Biochemist: The target is DNA-binding protein HU-alpha from Burkholderia pseudomallei.

Target sequence: MNKQELIDAVAAQTGASKAQTGETLDTLLEVIKKAVSKGDSVQLIGFGSFGSGKRAARTGRNPKTGETIKIPAAKTVKFTAGKAFKDAVNKR

Starting minibinder: SDEMELLVLGVVLLAIKYGAEYAADDEEYETELELAEDGIYYFTVTLSDGTEYVYPFTRDEVEALAQ

The two are predicted to dock like this:
């Protein structure tokens, strides 16, 4: 699912136009972006939370290939899924 | 700023796409998306036992999510 598909799904459920839904989503993303860029977090109770972080260089494993990969140091955006998000994914 | 928007939107959409695989195996997981200095986006799933699975994505792949 991409951004446009998300907009379409939300508009269908709310009855709002796709244009209005898109504008609201863009504003939501902008608000989250600004908060996280300042080092703040955005917590959406029942969904999850957004934060920023830094990660030192490390190694990880690619589950598709089994390969060990080296990951450079990076500035990160972290999303921590809440229980309701995880439960919804499991019911599918 | 475009990079941050891609990170915010991308981490959620990838969590939706890959979450079912890990939710079935481990109820407790965290997701993170990072843009590293090599220009690759790394999506990390961290399980409750501390195991990390990392999916590398090109910029084009992440940008496709933002269409």
């Amino acid at each position: 699912m991409n951004k446009q598909e998300l907009i379409d799904a939300v508009a269908a459920q709310t009855g709002a136009s796709k244009a209005q839904t898109g504008e609201t989503l863009d504003t939501l993303l902008e608000v989250i972006k600004k908060a996280v860029s300042k080092g703040d977090s955005v917590q959406l109770i029942g969904f999850g939370s957004f934060g920023s972080g830094k990660r030192a260089a490390r190694t990880g494993r690619n589950p598709k290939t089994g390969e060990t990969i080296k990951i450079p140091a990076a500035k990160t955006v972290k999303f921590t899924a809440g229980k309701a998000f995880k439960d919804a994914v499991n019911k599918r | 700023s475009d990079e941050m928007e891609l990170l915010v939107l991308g981490v959620v959409l990838l969590a939706i796409k890959y979450g079912a695989e890990y939710a079935a195996d481990d109820e407790e997981y965290e997701t993170e998306l990072e843009l590293a200095e090599d220009g690759i986006y790394y999506f990390t799933v961290t399980l409750s036992d501390g195991t990390e699975y990392v999916y590398p994505f090109t910029r084009d792949e992440v940008e496709a999510l933002a269409q």

Structural biologist: All structures and binding effects here are computed predictions, untested by experiment.

Biochemist: The first trial is S1→A + E52→D. The binder's S1 grazes target K33, while E52, in strand 3, forms salt bridges with target R55 and R58. What happens?

Structural biologist: The pair is predicted to be neutral, so the starting design remains the current lead. A1 has no stable contact, and the shorter D52 hardly reaches the arginines, suggesting that those bridges are dispensable.

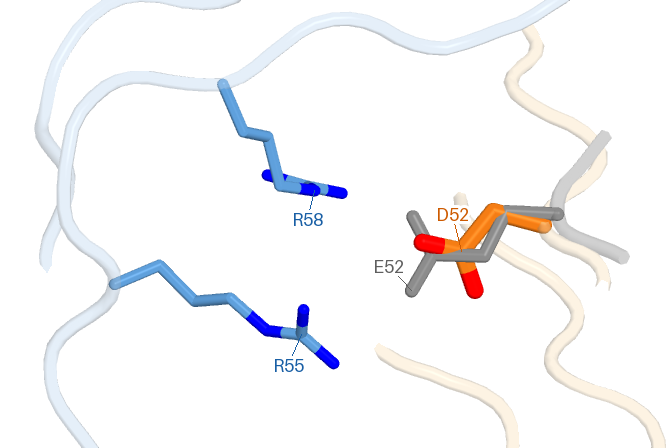
E52→D beside target R55 and R58, with the old side chain gray, the new one orange and target residues blue. Dashes in these pictures mark polar contacts in a single prediction; the description keeps to bonds found in a majority of the models.

Biochemist: What about A15→I + Y18→Q in helix 1? A15 rests on target F79, and Y18 brushes target K64.

Structural biologist: Computed binding goes down, and no reliable bound arrangement emerges. Isoleucine may crowd F79, but the two changes cannot be judged separately.

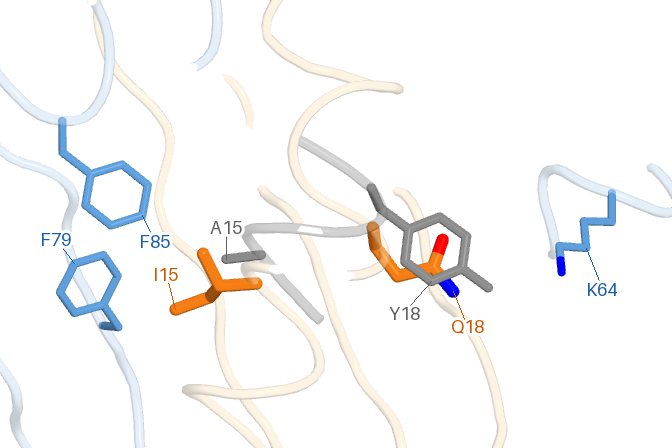
A15→I + Y18→Q with target K64, F79 and F85.

Biochemist: In strand 2, T44 hydrogen-bonds to target R58. How does T44→S fare?

Structural biologist: It is predicted to be neutral. Serine only skims target R55 and R58, so the hydrogen bond probably contributes little.

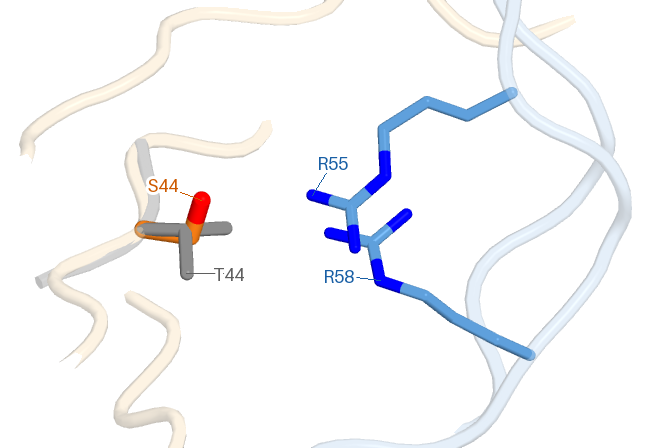
T44→S with target R55 and R58.

Biochemist: And L13→K, where the helix 1 leucine lies against target N2?

Structural biologist: That is predicted to impair binding. The binder cannot be placed with confidence, leaving the new contacts unknown. Lysine may sacrifice nonpolar packing while bringing positive charge near the target's amino terminus and K3.

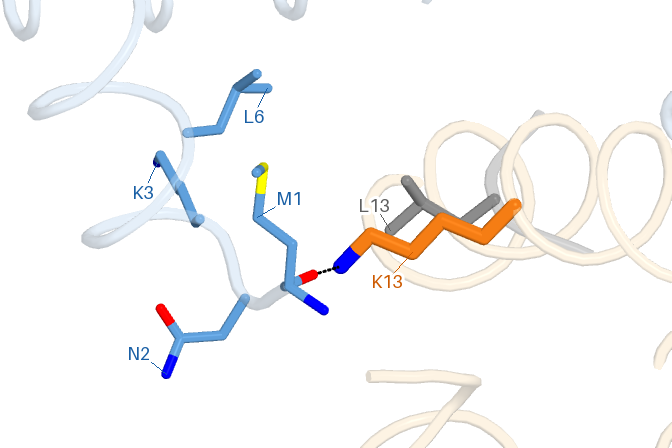
L13→K with target M1, N2, K3 and L6.

Biochemist: The binder's loop residue A24 lightly touches target N90. What does A24→K do?

Structural biologist: Computed binding holds about level. Lysine finds no lasting partner on the target and presumably faces solvent.

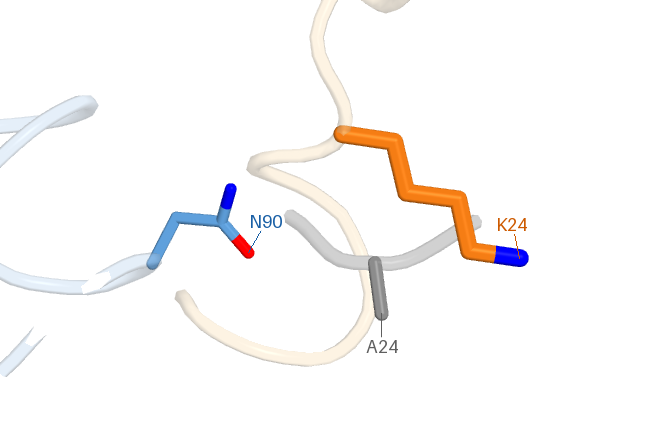
A24→K with target N90.

Biochemist: Y53→E replaces a strand 3 ring that sits against target P63. What follows?

Structural biologist: The predicted effect is neutral. Glutamate still meets P63, perhaps through its methylene groups, so this contact does not seem to need a ring.

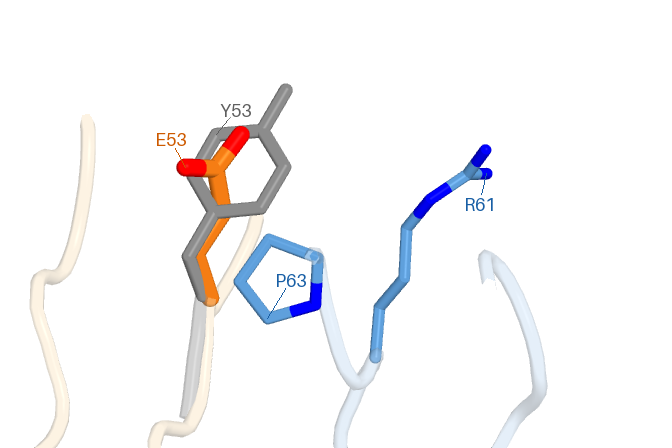
Y53→E with target R61 and P63.

Biochemist: Back to T44 and its hydrogen bond with target R58: what about T44→E?

Structural biologist: Computed binding is essentially unchanged. Glutamate forms salt bridges with target R55 and R58, while binder V54 loses its packing against target I69. Binder E32, E34 and E52 already pair with those arginines, so another acid may be redundant.

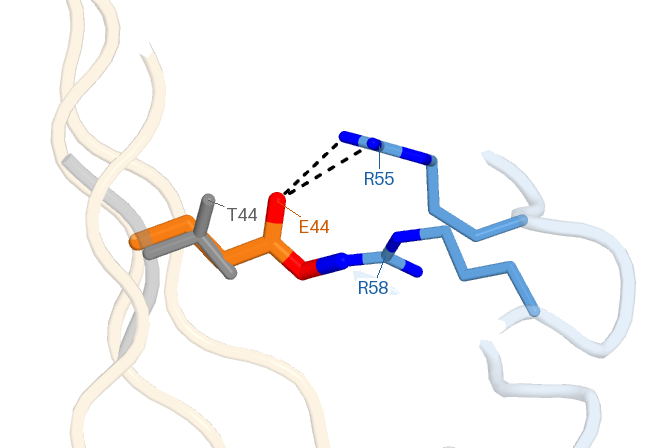
T44→E with target R55 and R58.

Biochemist: E5, in helix 1, sits near another negative charge, target D26. How does E5→Q turn out?

Structural biologist: It is predicted to be neutral. Glutamine grazes target L29 and K33, and the binder's own D26 gains a salt bridge with target K83. The repulsion it removes is probably mild.

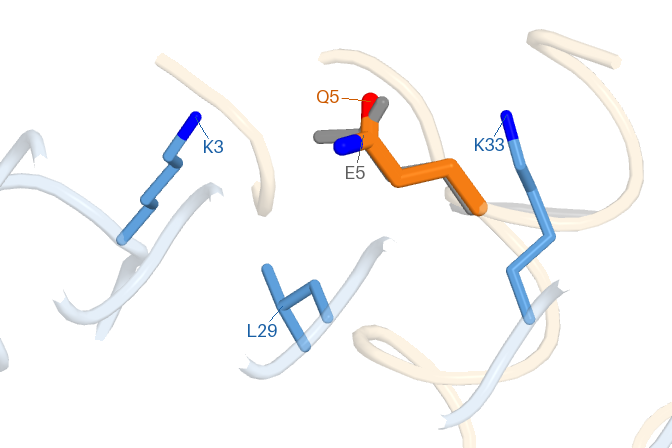
E5→Q with target K3, L29 and K33.

Biochemist: Next is L33→K + E52→I. L33, in strand 1, shares a backbone hydrogen bond with target V77, and E52 bridges to target R55 and R58.

Structural biologist: Together they are predicted to be strongly deleterious, with no dependable model of the complex. Since aspartate at 52 is tolerated without the bridges, I suspect lysine, whose charge could disturb the strand pairing beside nonpolar V77. Isoleucine may also matter, as neither change is tried alone.

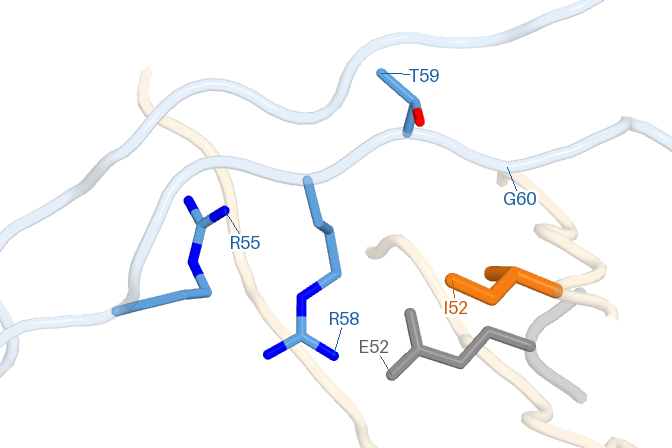
E52→I with target R55, R58, T59 and G60.

Biochemist: In strand 3, V54 contacts target I69 and I71 and bonds to the backbone of target R61. What comes of V54→L?

Structural biologist: Predicted binding stays about the same. Leucine keeps both isoleucines and adds target G60, but the backbone bond disappears, as does binder E52's bridge to target R58. The gain and losses may cancel.

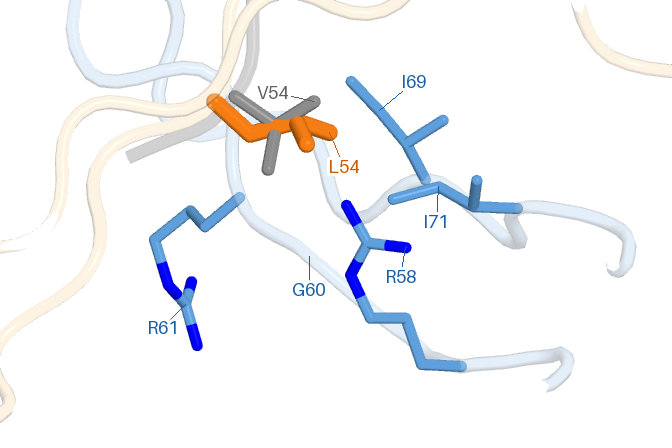
V54→L with target R58, G60, R61, I69 and I71.

Biochemist: A23 ends helix 1, just within reach of target K86, V89 and N90. What about A23→L?

Structural biologist: The change is predicted to be neutral. Leucine settles against all three, and the contacts do not explain why that brings no benefit.

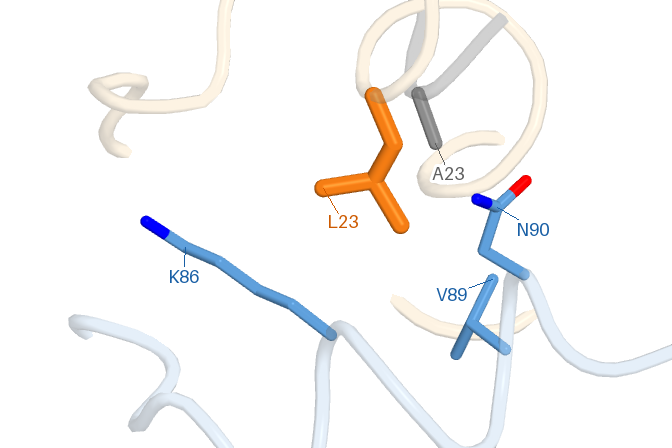
A23→L with target K86, V89 and N90.

Biochemist: And Y42→F in strand 2, where tyrosine lies against target I69, I71 and P72?

Structural biologist: Computed binding hardly moves, so the starting design is still the current lead. Phenylalanine retains I69 and I71 but loses P72. Hydrogen bonds involving backbone atoms appear from binder D25 to target K86 and binder Y29 to target A81. The hydroxyl seems optional.

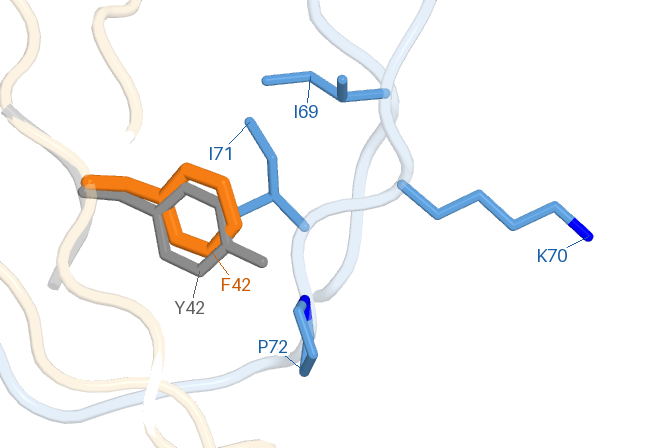
Y42→F with target I69, K70, I71 and P72.

Biochemist: Consider Y29→F + E32→Y. Loop residue Y29 leans on target K86. E32, in strand 1, contacts target R55 and K78, with a salt bridge to R55 and a hydrogen bond to target T76.

Structural biologist: This pair is predicted to improve binding and becomes the current lead. F29 keeps K86 and adds packing and a backbone hydrogen bond with target A81. Y32 lies against R55 and K78 without the former polar bonds. Binder D2, M4 and E5 gain contacts with target K33, K75 and L29, respectively, while binder V54 loses target I69. A ring along those long basic side chains may help, as may closer backbone pairing, but neither change can take the credit alone.

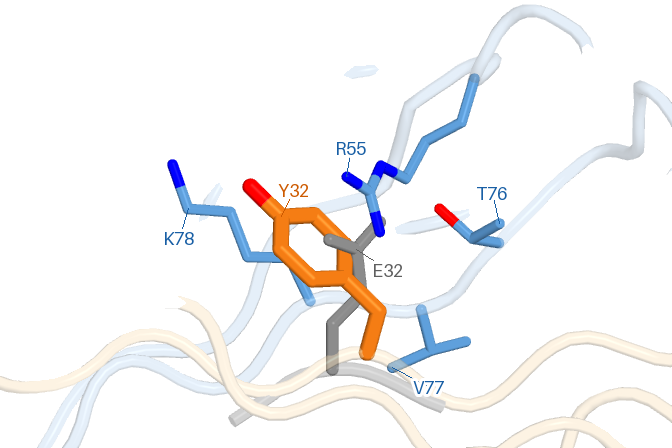
E32→Y with target R55, T76, V77 and K78.

Biochemist: On that background, what does T31→M do? This strand 1 threonine hydrogen-bonds to the backbone of target F79 through both its backbone and its side chain.

Structural biologist: Computed binding goes up sharply, and the change joins the current lead. Methionine preserves the backbone pairing and trades the side-chain bond for packing against F79. Its flexible, nonpolar side chain probably suits that aromatic surface better. Elsewhere, binder L7 gains target K75, and binder E37 gains packing and a backbone bond with target A73. Binder E5 loses target L29, and binder V12 loses target F47 and F79.

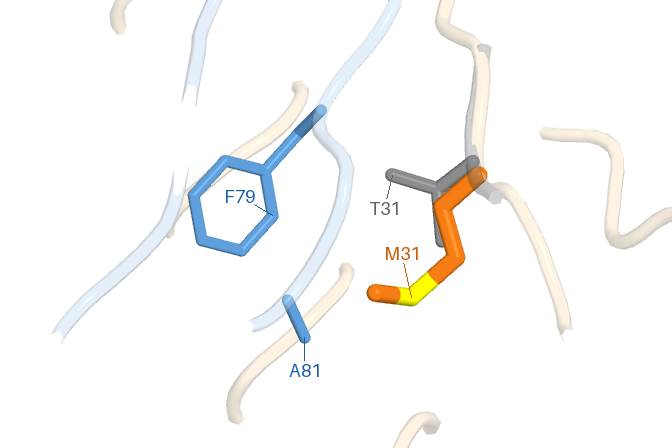
T31→M with target F79 and A81.

Biochemist: What about E5→M + E52→H? Binder E5 now lies near the like charge of target E30. Binder E52 bridges to target R55 and R58, rests against R58 and pairs with the backbone of target R61.

Structural biologist: The combination is predicted to diminish binding and is not kept. M5 contacts target L29, E30 and K33, H52 retains only the backbone bond, and binder A23 loses target K86. Removing negative charge beside the arginines may be the cost, which would fit aspartate being tolerated, although methionine could also be responsible.

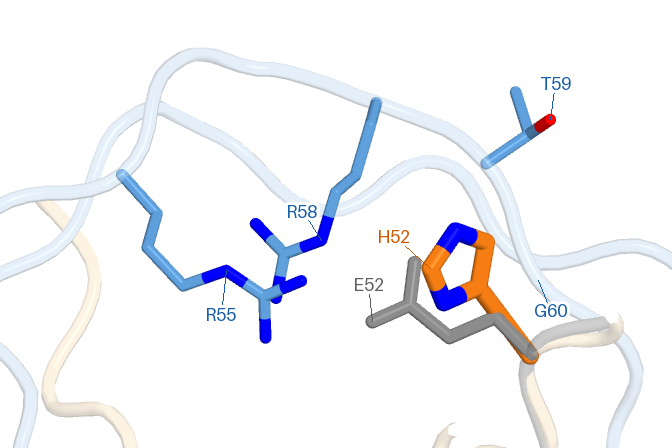
E52→H with target R55, R58, T59 and G60.

Biochemist: In helix 1, I16 packs against target F85. What is the result of I16→P?

Structural biologist: It is predicted to boost binding and is carried into the current lead. Proline only brushes target F85 and V89. Binder M4 gains target S52, binder E5 gains packing with target L29 and a salt bridge with target K33, and binder A23 loses target K86. Proline lacks a backbone amide hydrogen and often bends helices, so it might reseat this one. Its own contacts do not explain the gain.

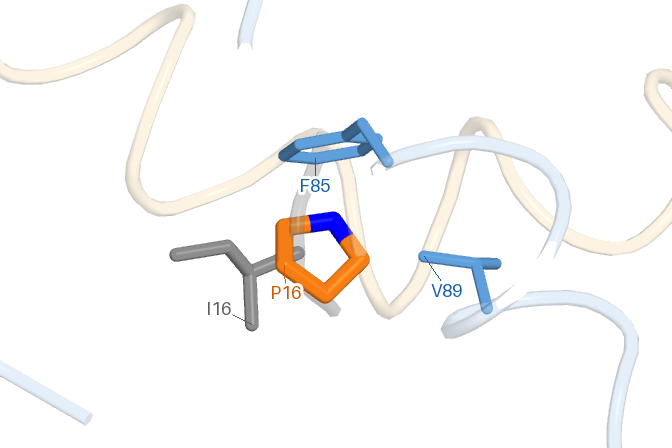
I16→P with target F85 and V89.

Biochemist: Which design comes out best overall?

Structural biologist: The one carrying I16→P + Y29→F + T31→M + E32→Y. Its computed binding is far better than the starting design's, and its interface is modeled with confidence.

Final sequence: SDEMELLVLGVVLLAPKYGAEYAADDEEFEMYLELAEDGIYYFTVTLSDGTEYVYPFTRDEVEALAQ

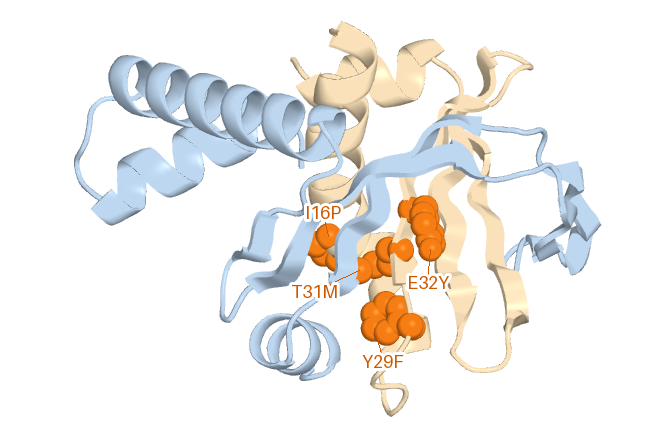
The final complex, with the target pale blue, the binder pale orange and side chains that differ from the start as orange spheres.

Biochemist: So what does this target want from a binder?

Structural biologist: The predictions favor a paired strand supported by nonpolar packing. Binder M31, L33, L35 and E37 form backbone bonds with target F79, V77, K75 and A73. Alongside them, the binder's nonpolar L7, V8, V11, V12 and A15 cover a patch including target I32, F50, V77 and F79. The clearest single gain comes from a flexible, nonpolar side chain at binder position 31. Proline is favored at 16, and phenylalanine at 29 with tyrosine at 32 is favored as a pair.

Farther along, the models place a ring at binder position 42 and an aliphatic side chain at 54 against target I71, and acids at binder positions 34 and 52 beside target R55 and R58. Extra acid at binder position 44 or extra bulk at 23 brings no predicted gain, so more contacts need not mean a better design.

The predictions argue against lysine at binder position 13. Bulk at 15, charge at 33 and loss of the acid at 52 also look risky, though each of those warnings rests on paired changes.